The target is a putative quinol monooxygenase from Rhodococcus.

Target sequence: MTVTTLARYEVDAESLQGVLDALLVAARLTRAEAGNLYFHAYVTDNDSIVLLEGWESQASLDEHRRTDHFQDVILGEIAPRLVSRAVETLHPAFEGEFS

Starting nanobody, numbered sequentially: QVQLVESGGGLVQPGGSLRLSCAASGFTLDDLAMYWVRQAPGKGPEWLSHMAIGGRFKKYTDSVKGRFTISRDNAKNTLYLQMNSLKPDDTAVYYCVALQTDGNWKFYWGQGTQVTVSS

In silico complex, binder last:
Amino acid sequence: MTVTTLARYEVDAESLQGVLDALLVAARLTRAEAGNLYFHAYVTDNDSIVLLEGWESQASLDEHRRTDHFQDVILGEIAPRLVSRAVETLHPAFEGEFS
Amino acid sequence: QVQLVESGGGLVQPGGSLRLSCAASGFTLDDLAMYWVRQAPGKGPEWLSHMAIGGRFKKYTDSVKGRFTISRDNAKNTLYLQMNSLKPDDTAVYYCVALQTDGNWKFYWGQGTQVTVSS
Repeated sequence: MTVTTLARYEVDAESLQGVLDALLVAARLTRAEAGNLYFHAYVTDNDSIVLLEGWESQASLDEHRRTDHFQDVILGEIAPRLVSRAVETLHPAFEGEFS
Repeated sequence: QVQLVESGGGLVQPGGSLRLSCAASGFTLDDLAMYWVRQAPGKGPEWLSHMAIGGRFKKYTDSVKGRFTISRDNAKNTLYLQMNSLKPDDTAVYYCVALQTDGNWKFYWGQGTQVTVSS
């Protein structure tokens, strides 16, 4: 069963560009993972970062969290620069129609 | 509840060595990303070293590479920072930090241990 997540990074203004630079590296490597369906990154009008991720299964998402680029870039470079990170699991609002 | 208690700080001469310890409770050390962070007077925090979840690899900032070593003892649930070739510029409060990543991310900080490098 596929897994869809929405993550929000809150950052100070002085950290935003540095986090985006690191995130570009992480996104490229994440999109290359076999179990990744998509990895989309957005900046809101209030300079928050929003990530919408699709994974083939929970196992694929668990494996993503064990990758060198997750540990090195996400946890090693991005996490120290965040004010906070929130995550939600999303489910399709409509079965089979707009999913 | 996650708790981190640092120890091993003190006064040391330039060129000397210290080993800092961080006793962890409320979680298994292997399950969280672990960091050493220092803060010198009048400066912002400097993130010195990162031990990945599961201990897969270790990272160091350039200012401490080759002099400091992060390690752990899972049996004692304790993280270490071996500091060699200490310099006056290494004077700071040193913190052990854990990142809990299940759900919303939360950093847990110890209370810190003072390291002073001075003749």

All structures and binding outcomes here are computed predictions, not measurements.

Q: What do H50T and T101L do to the starting nanobody?

A: The variant performs about the same in silico. In CDR2, His50 rests against target Leu75 and Gly76, while the smaller threonine only grazes Gly76. In CDR3, Leu101 gains hydrophobic contact with target Phe70 and Leu75, so loss and gain may cancel. The starting design remains the template, the best design so far and the basis for the next variant.

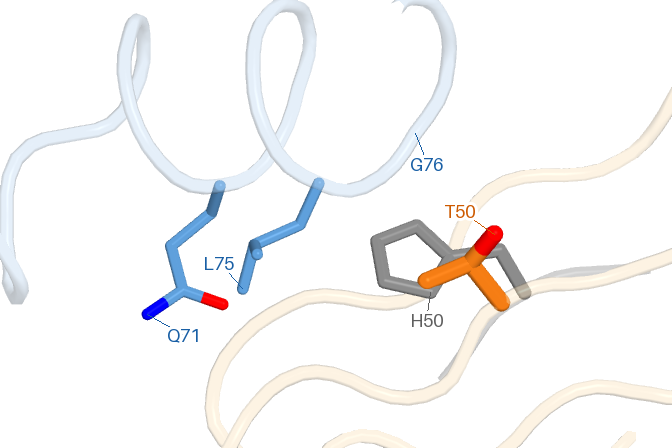
H50T beside target Gln71, Leu75 and Gly76, with the old side chain gray, the new one orange and target residues blue. The close-ups each come from a single predicted structure, whose polar contacts are dashed; the text counts only contacts that most of the models share.

Q: How does K59E with T101Y fare?

A: It is predicted to bind far worse. The binder's Lys59 forms salt bridges with target Asp72 and Glu77, and glutamate would probably repel both. The variant has no reliable modelled position, and the share due to Tyr101 is unknown.

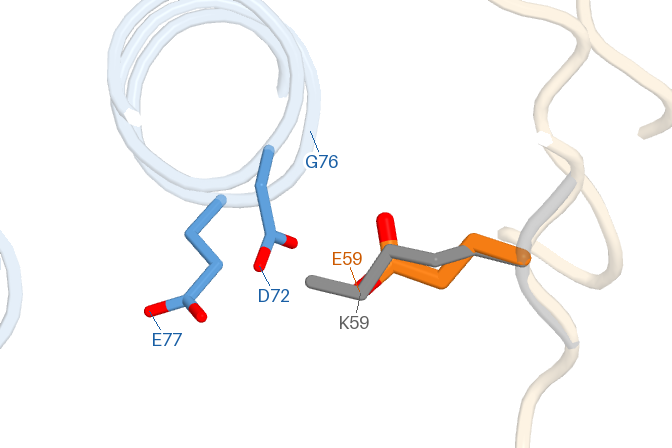
K59E overlaid on the template's pose, near target Asp72, Gly76 and Glu77.

Q: What about K58I with F107W?

A: This pair outperforms the template in silico and replaces it. Binder position 58 makes no lasting contact with either side chain. Trp107 lies against target Ala79 as phenylalanine did, perhaps covering it better. Elsewhere, the binder's Thr101 gains contact with target Leu75, but Ile53 loses it, and Gly103 and Asn104 lose contacts with target Arg85 and Ala86. These shifts do not clearly explain the gain.

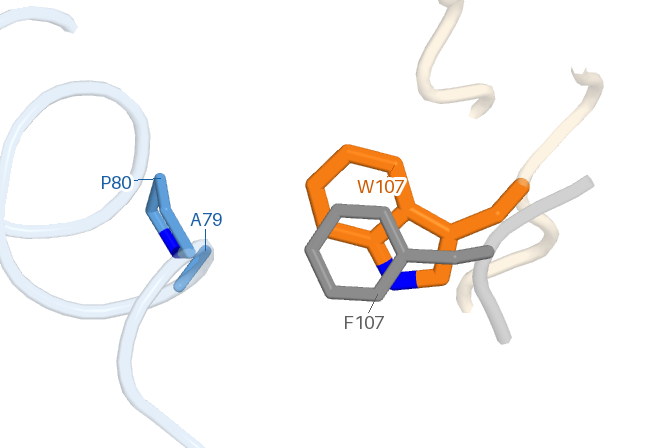
F107W beside target Ala79 and Pro80.

Q: What happens with F57N and W105E?

A: Predicted binding is far worse. In the template, Phe57 covers target Asp68, Gln71 and Asp72, while Trp105 nestles against target Ile74, Leu75, Ala79 and Arg85. The variant finds no convincing fit, plausibly because it gives up both aromatic surfaces and puts a charge on a largely hydrophobic patch.

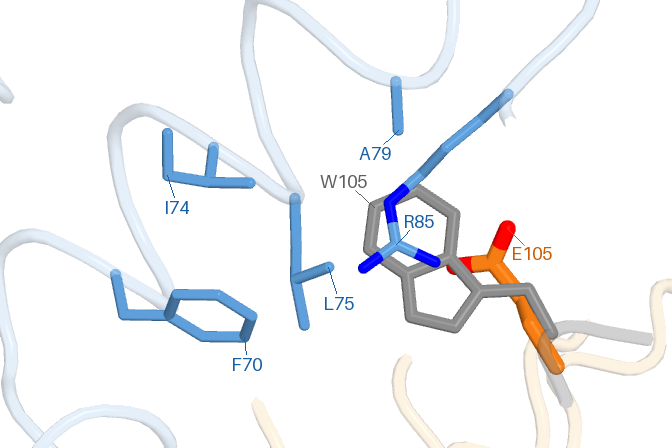
W105E overlaid on the template's pose, among target Phe70, Ile74, Leu75, Ala79 and Arg85.

Q: And H50R with L99Y?

A: The variant underperforms badly in silico and cannot be placed with confidence. The template's His50 sits against target Gly76, and its Leu99 just brushes target Leu75. Both replacements are larger and may crowd the target helix.

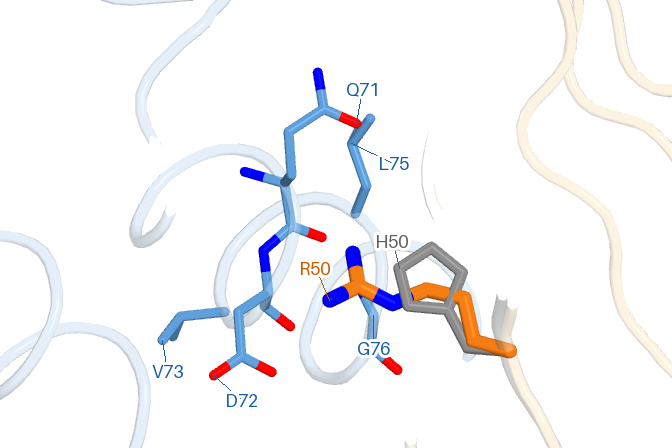
H50R overlaid on the template's pose, near target Asp72, Leu75 and Gly76.

Q: Where do Y35R and T101I lead?

A: They lead to much worse predicted binding, with no dependable pose. Tyr35 in CDR1 hydrogen-bonds to the backbone of target Leu75, a residue the binder's Thr101 also touches. A flexible, charged arginine may fail to reproduce that bond, though Ile101 could contribute too.

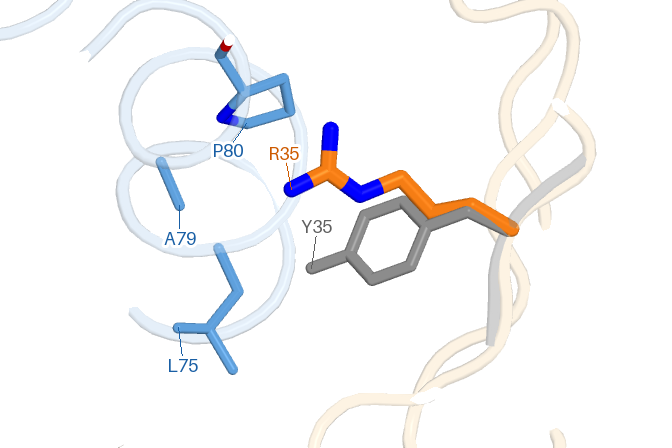
Y35R overlaid on the template's pose, near target Leu75, Ala79 and Pro80.

Q: What comes of A52S with D102G?

A: The variant is predicted to bind better and becomes the template. Ser52 settles against target Gln71, which alanine only skimmed. Asp102 had no stable partner, whereas Gly102 makes a backbone hydrogen bond to target Arg65, perhaps because glycine lets CDR3 bend more freely. The binder's Lys59 also gains contact with target Gly76 and Glu77, and its Asn104 hydrogen-bonds to the backbone of target Val87.

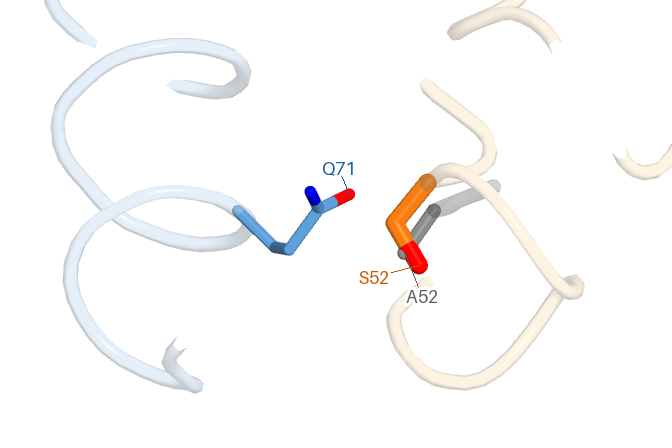
A52S beside target Gln71.

Q: How do Y35S and K59L compare with that template?

A: They underperform it by a wide margin in silico, leaving the pose uncertain. Serine is probably too short to reach target Leu75 and Pro80 as Tyr35 does, and leucine cannot form Lys59's salt bridges with target Asp72 and Glu77.

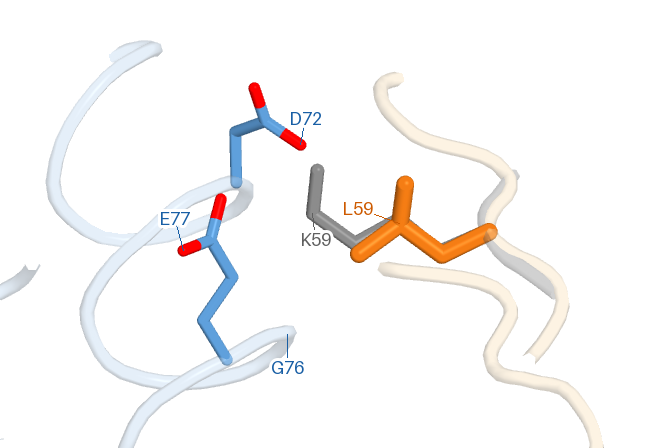
K59L overlaid on the template's pose, near target Asp72, Gly76 and Glu77.

Q: What is the effect of Y35T with T101N?

A: This variant is predicted to bind far worse, and no trustworthy complex emerges. Both original residues contact target Leu75. Threonine lacks tyrosine's reach, and the more polar asparagine may be a poor neighbor for leucine.

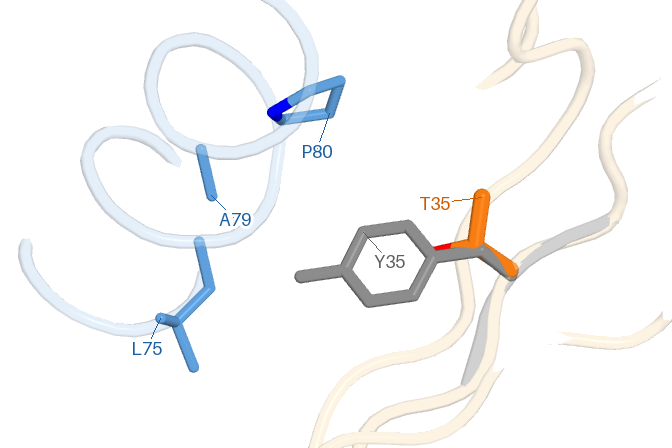
Y35T overlaid on the template's pose, near target Leu75, Ala79 and Pro80.

Q: What if aromatics replace aromatics, with Y35F and W107Y?

A: Predicted binding falls sharply, with no reliable pose. Phenylalanine lacks the hydroxyl that Tyr35 offers the backbone of target Leu75, while Tyr107 presents a smaller ring system to target Ala79. Losing the hydrogen bond is a plausible cause, but the pair does not isolate it.

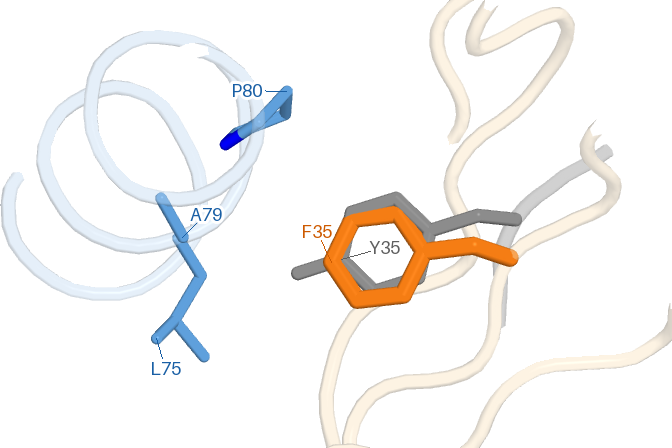
Y35F beside target Leu75, Ala79 and Pro80.

Q: How does K59S with G102E perform?

A: It underperforms in silico. Neither new residue holds a steady contact, so the salt bridges to target Asp72 and Glu77 disappear along with the hydrogen bond to target Arg65. The binder's His50 also loses touch with target Leu75.

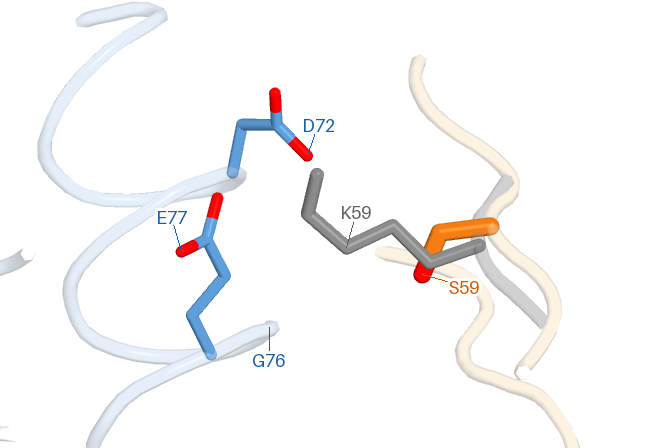
K59S beside target Asp72, Gly76 and Glu77.

Q: What do N104K and W107L do in CDR3?

A: They make predicted binding much worse, and the binder's placement becomes unclear. Lysine may forfeit Asn104's hydrogen bond to the backbone of target Val87, and leucine offers target Ala79 less surface than tryptophan does.

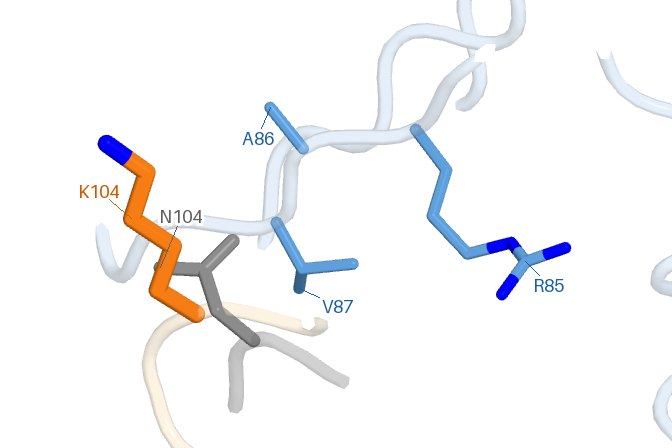
N104K beside target Arg85, Ala86 and Val87.

Q: What about K59H with G102W?

A: The variant is predicted to bind worse. His59, shorter than lysine and mostly uncharged, only grazes target Asp72 and makes neither salt bridge. Trp102 loses glycine's bond to target Arg65 and finds no lasting contact in return.

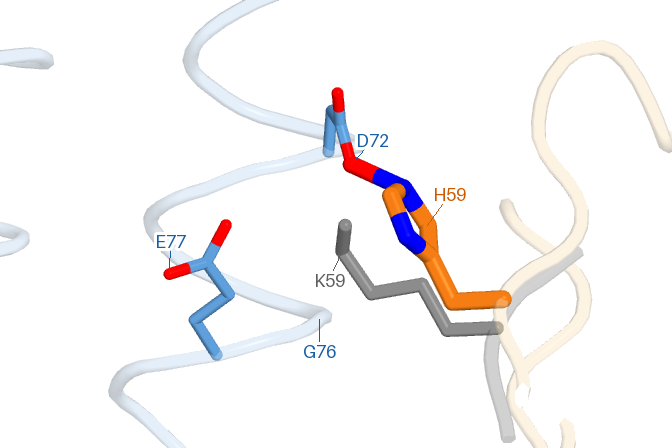
K59H beside target Asp72, Gly76 and Glu77.

Q: What happens with Q100E and G103L?

A: The pair outperforms the template in silico, and both mutations carry forward. Binder position 100 has no consistent contact before or after. Leu103 keeps the backbone hydrogen bond that glycine makes to target Arg85 in this template, and adds a side chain against target Val87. That hydrophobic contact is a likely explanation, although Glu100 could help indirectly.

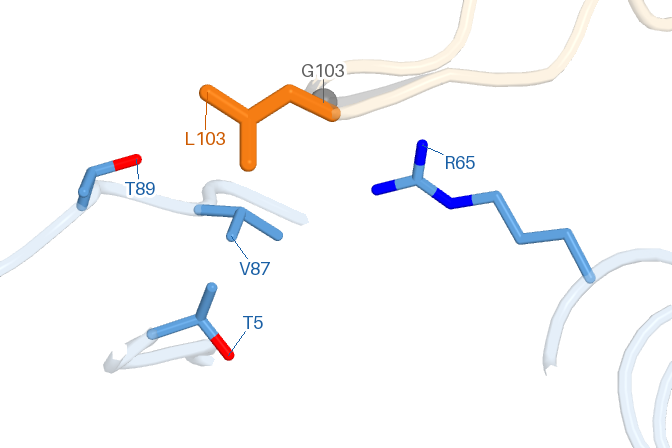
G103L among target Thr5, Arg65, Val87 and Thr89.

Q: How do I53A and R56K fare in CDR2?

A: The variant is predicted to bind better and takes over as template. Ala53 gives up isoleucine's packing on target Gln71 but keeps the backbone hydrogen bond to it. Lys56 preserves the salt bridge with target Asp68 and now also lies against that residue, while the binder's Thr101 gains contact with target Phe70. Together, the smaller side chains may let the loop sit more snugly.

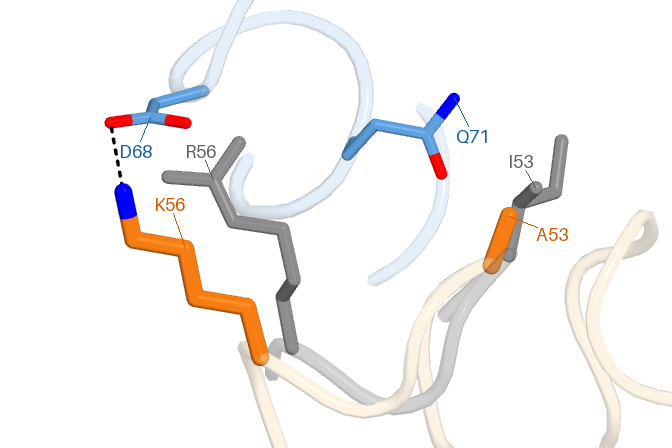
I53A and R56K beside target Asp68 and Gln71.

Q: What follows from H50K with S52N?

A: Computed binding is far worse, with no settled pose. Lysine brings a charge to where His50 meets target Leu75 and Gly76, echoing the earlier arginine. Asparagine may also be too bulky where Ser52 now lightly touches target Gln71.

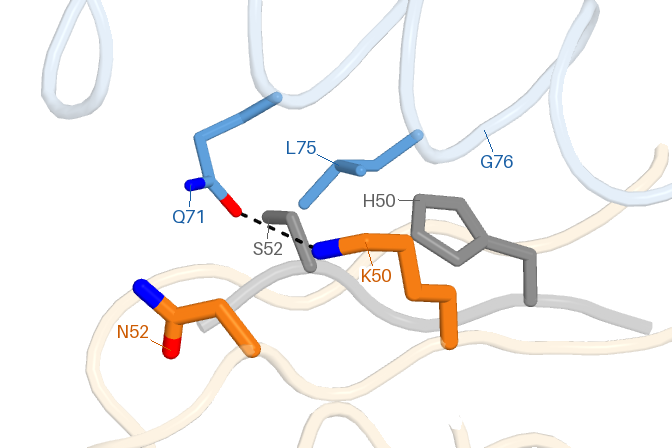
H50K and S52N beside target Gln71, Leu75 and Gly76.

Q: And Y35K with A53T?

A: This variant underperforms heavily in silico and cannot be placed reliably. Lysine probably replaces neither Tyr35's bond to target Leu75 nor its ring against target Pro80. Thr53 seems the less likely cause, since both isoleucine and alanine support the backbone bond to target Gln71.

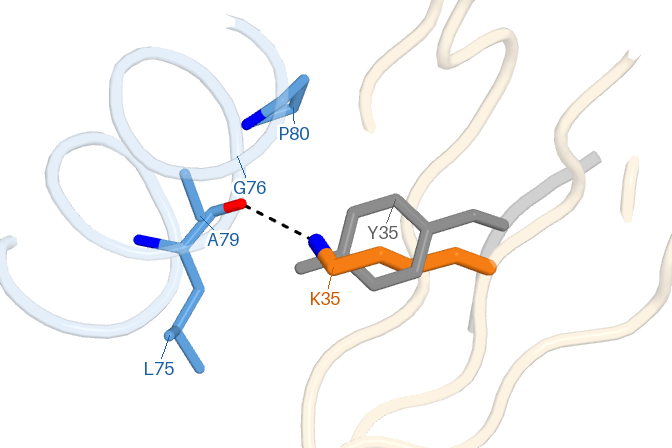
Y35K beside target Leu75, Gly76, Ala79 and Pro80.

Q: What is the result of N104D with W105K?

A: It is predicted to bind far worse, without a credible pose. In this template, Asn104 only skims target Arg85, Ala86 and Val87, whereas Trp105 lies firmly against target Ile74, Leu75, Ala79 and Arg85. Lysine probably suits neither those hydrophobic residues nor the arginine's positive charge.

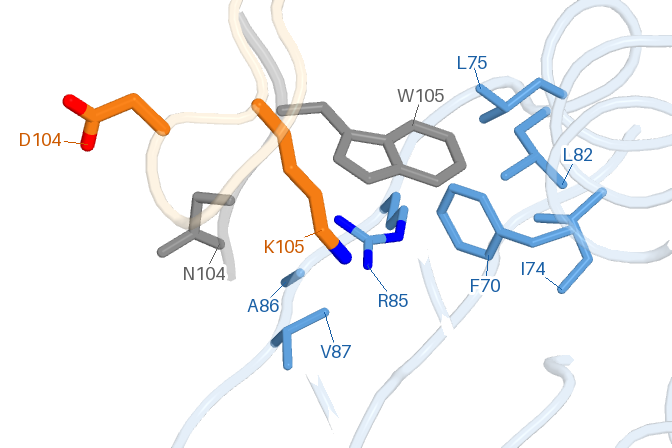
W105K and N104D overlaid on the template's pose, near target Ile74, Leu75, Arg85, Ala86 and Val87.

The best design overall carries A52S, I53A, R56K, K58I, Q100E, D102G, G103L and F107W. It is predicted to bind far better than the starting nanobody, with a confidently modelled interface.

Final sequence: QVQLVESGGGLVQPGGSLRLSCAASGFTLDDLAMYWVRQAPGKGPEWLSHMSAGGKFIKYTDSVKGRFTISRDNAKNTLYLQMNSLKPDDTAVYYCVALETGLNWKWYWGQGTQVTVSS

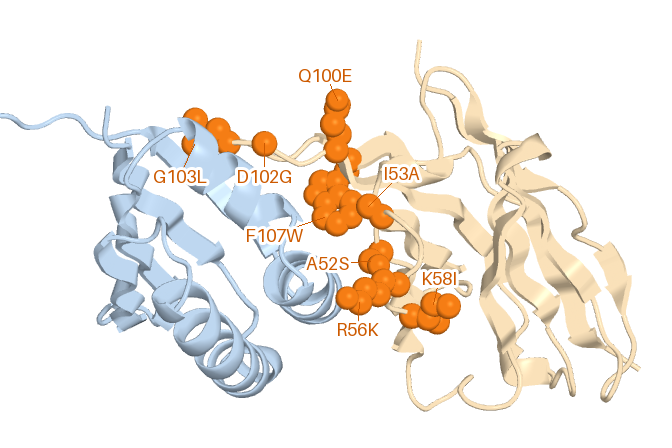
The final complex, with the target pale blue, the binder pale orange and side chains that differ from the start as orange spheres.

The predictions favor a binder that covers the target's hydrophobic surface around Leu75, Ala79 and Pro80 with aromatic residues: Trp105 and Trp107 in CDR3, Trp47 in the framework, and Tyr35 with its hydrogen-bonding hydroxyl. They also favor positive charge facing the target's acidic residues, with Lys56 at target Asp68, Lys59 at target Asp72 and Glu77, and the binder's Phe57 lying alongside. Small residues suit binder positions 53 and 102, where the modelled hydrogen bonds come from the backbone, and leucine at 103 reaches target Val87. The binder's His50 and Thr101 fill in around target Leu75.

Predicted binding suffers in variants that replace Tyr35 or Lys59, put a charge at 105, shrink Trp107, or place a long, positive side chain at 50. Because every mutation comes paired with another, these preferences are inferences, firmest where several variants agree.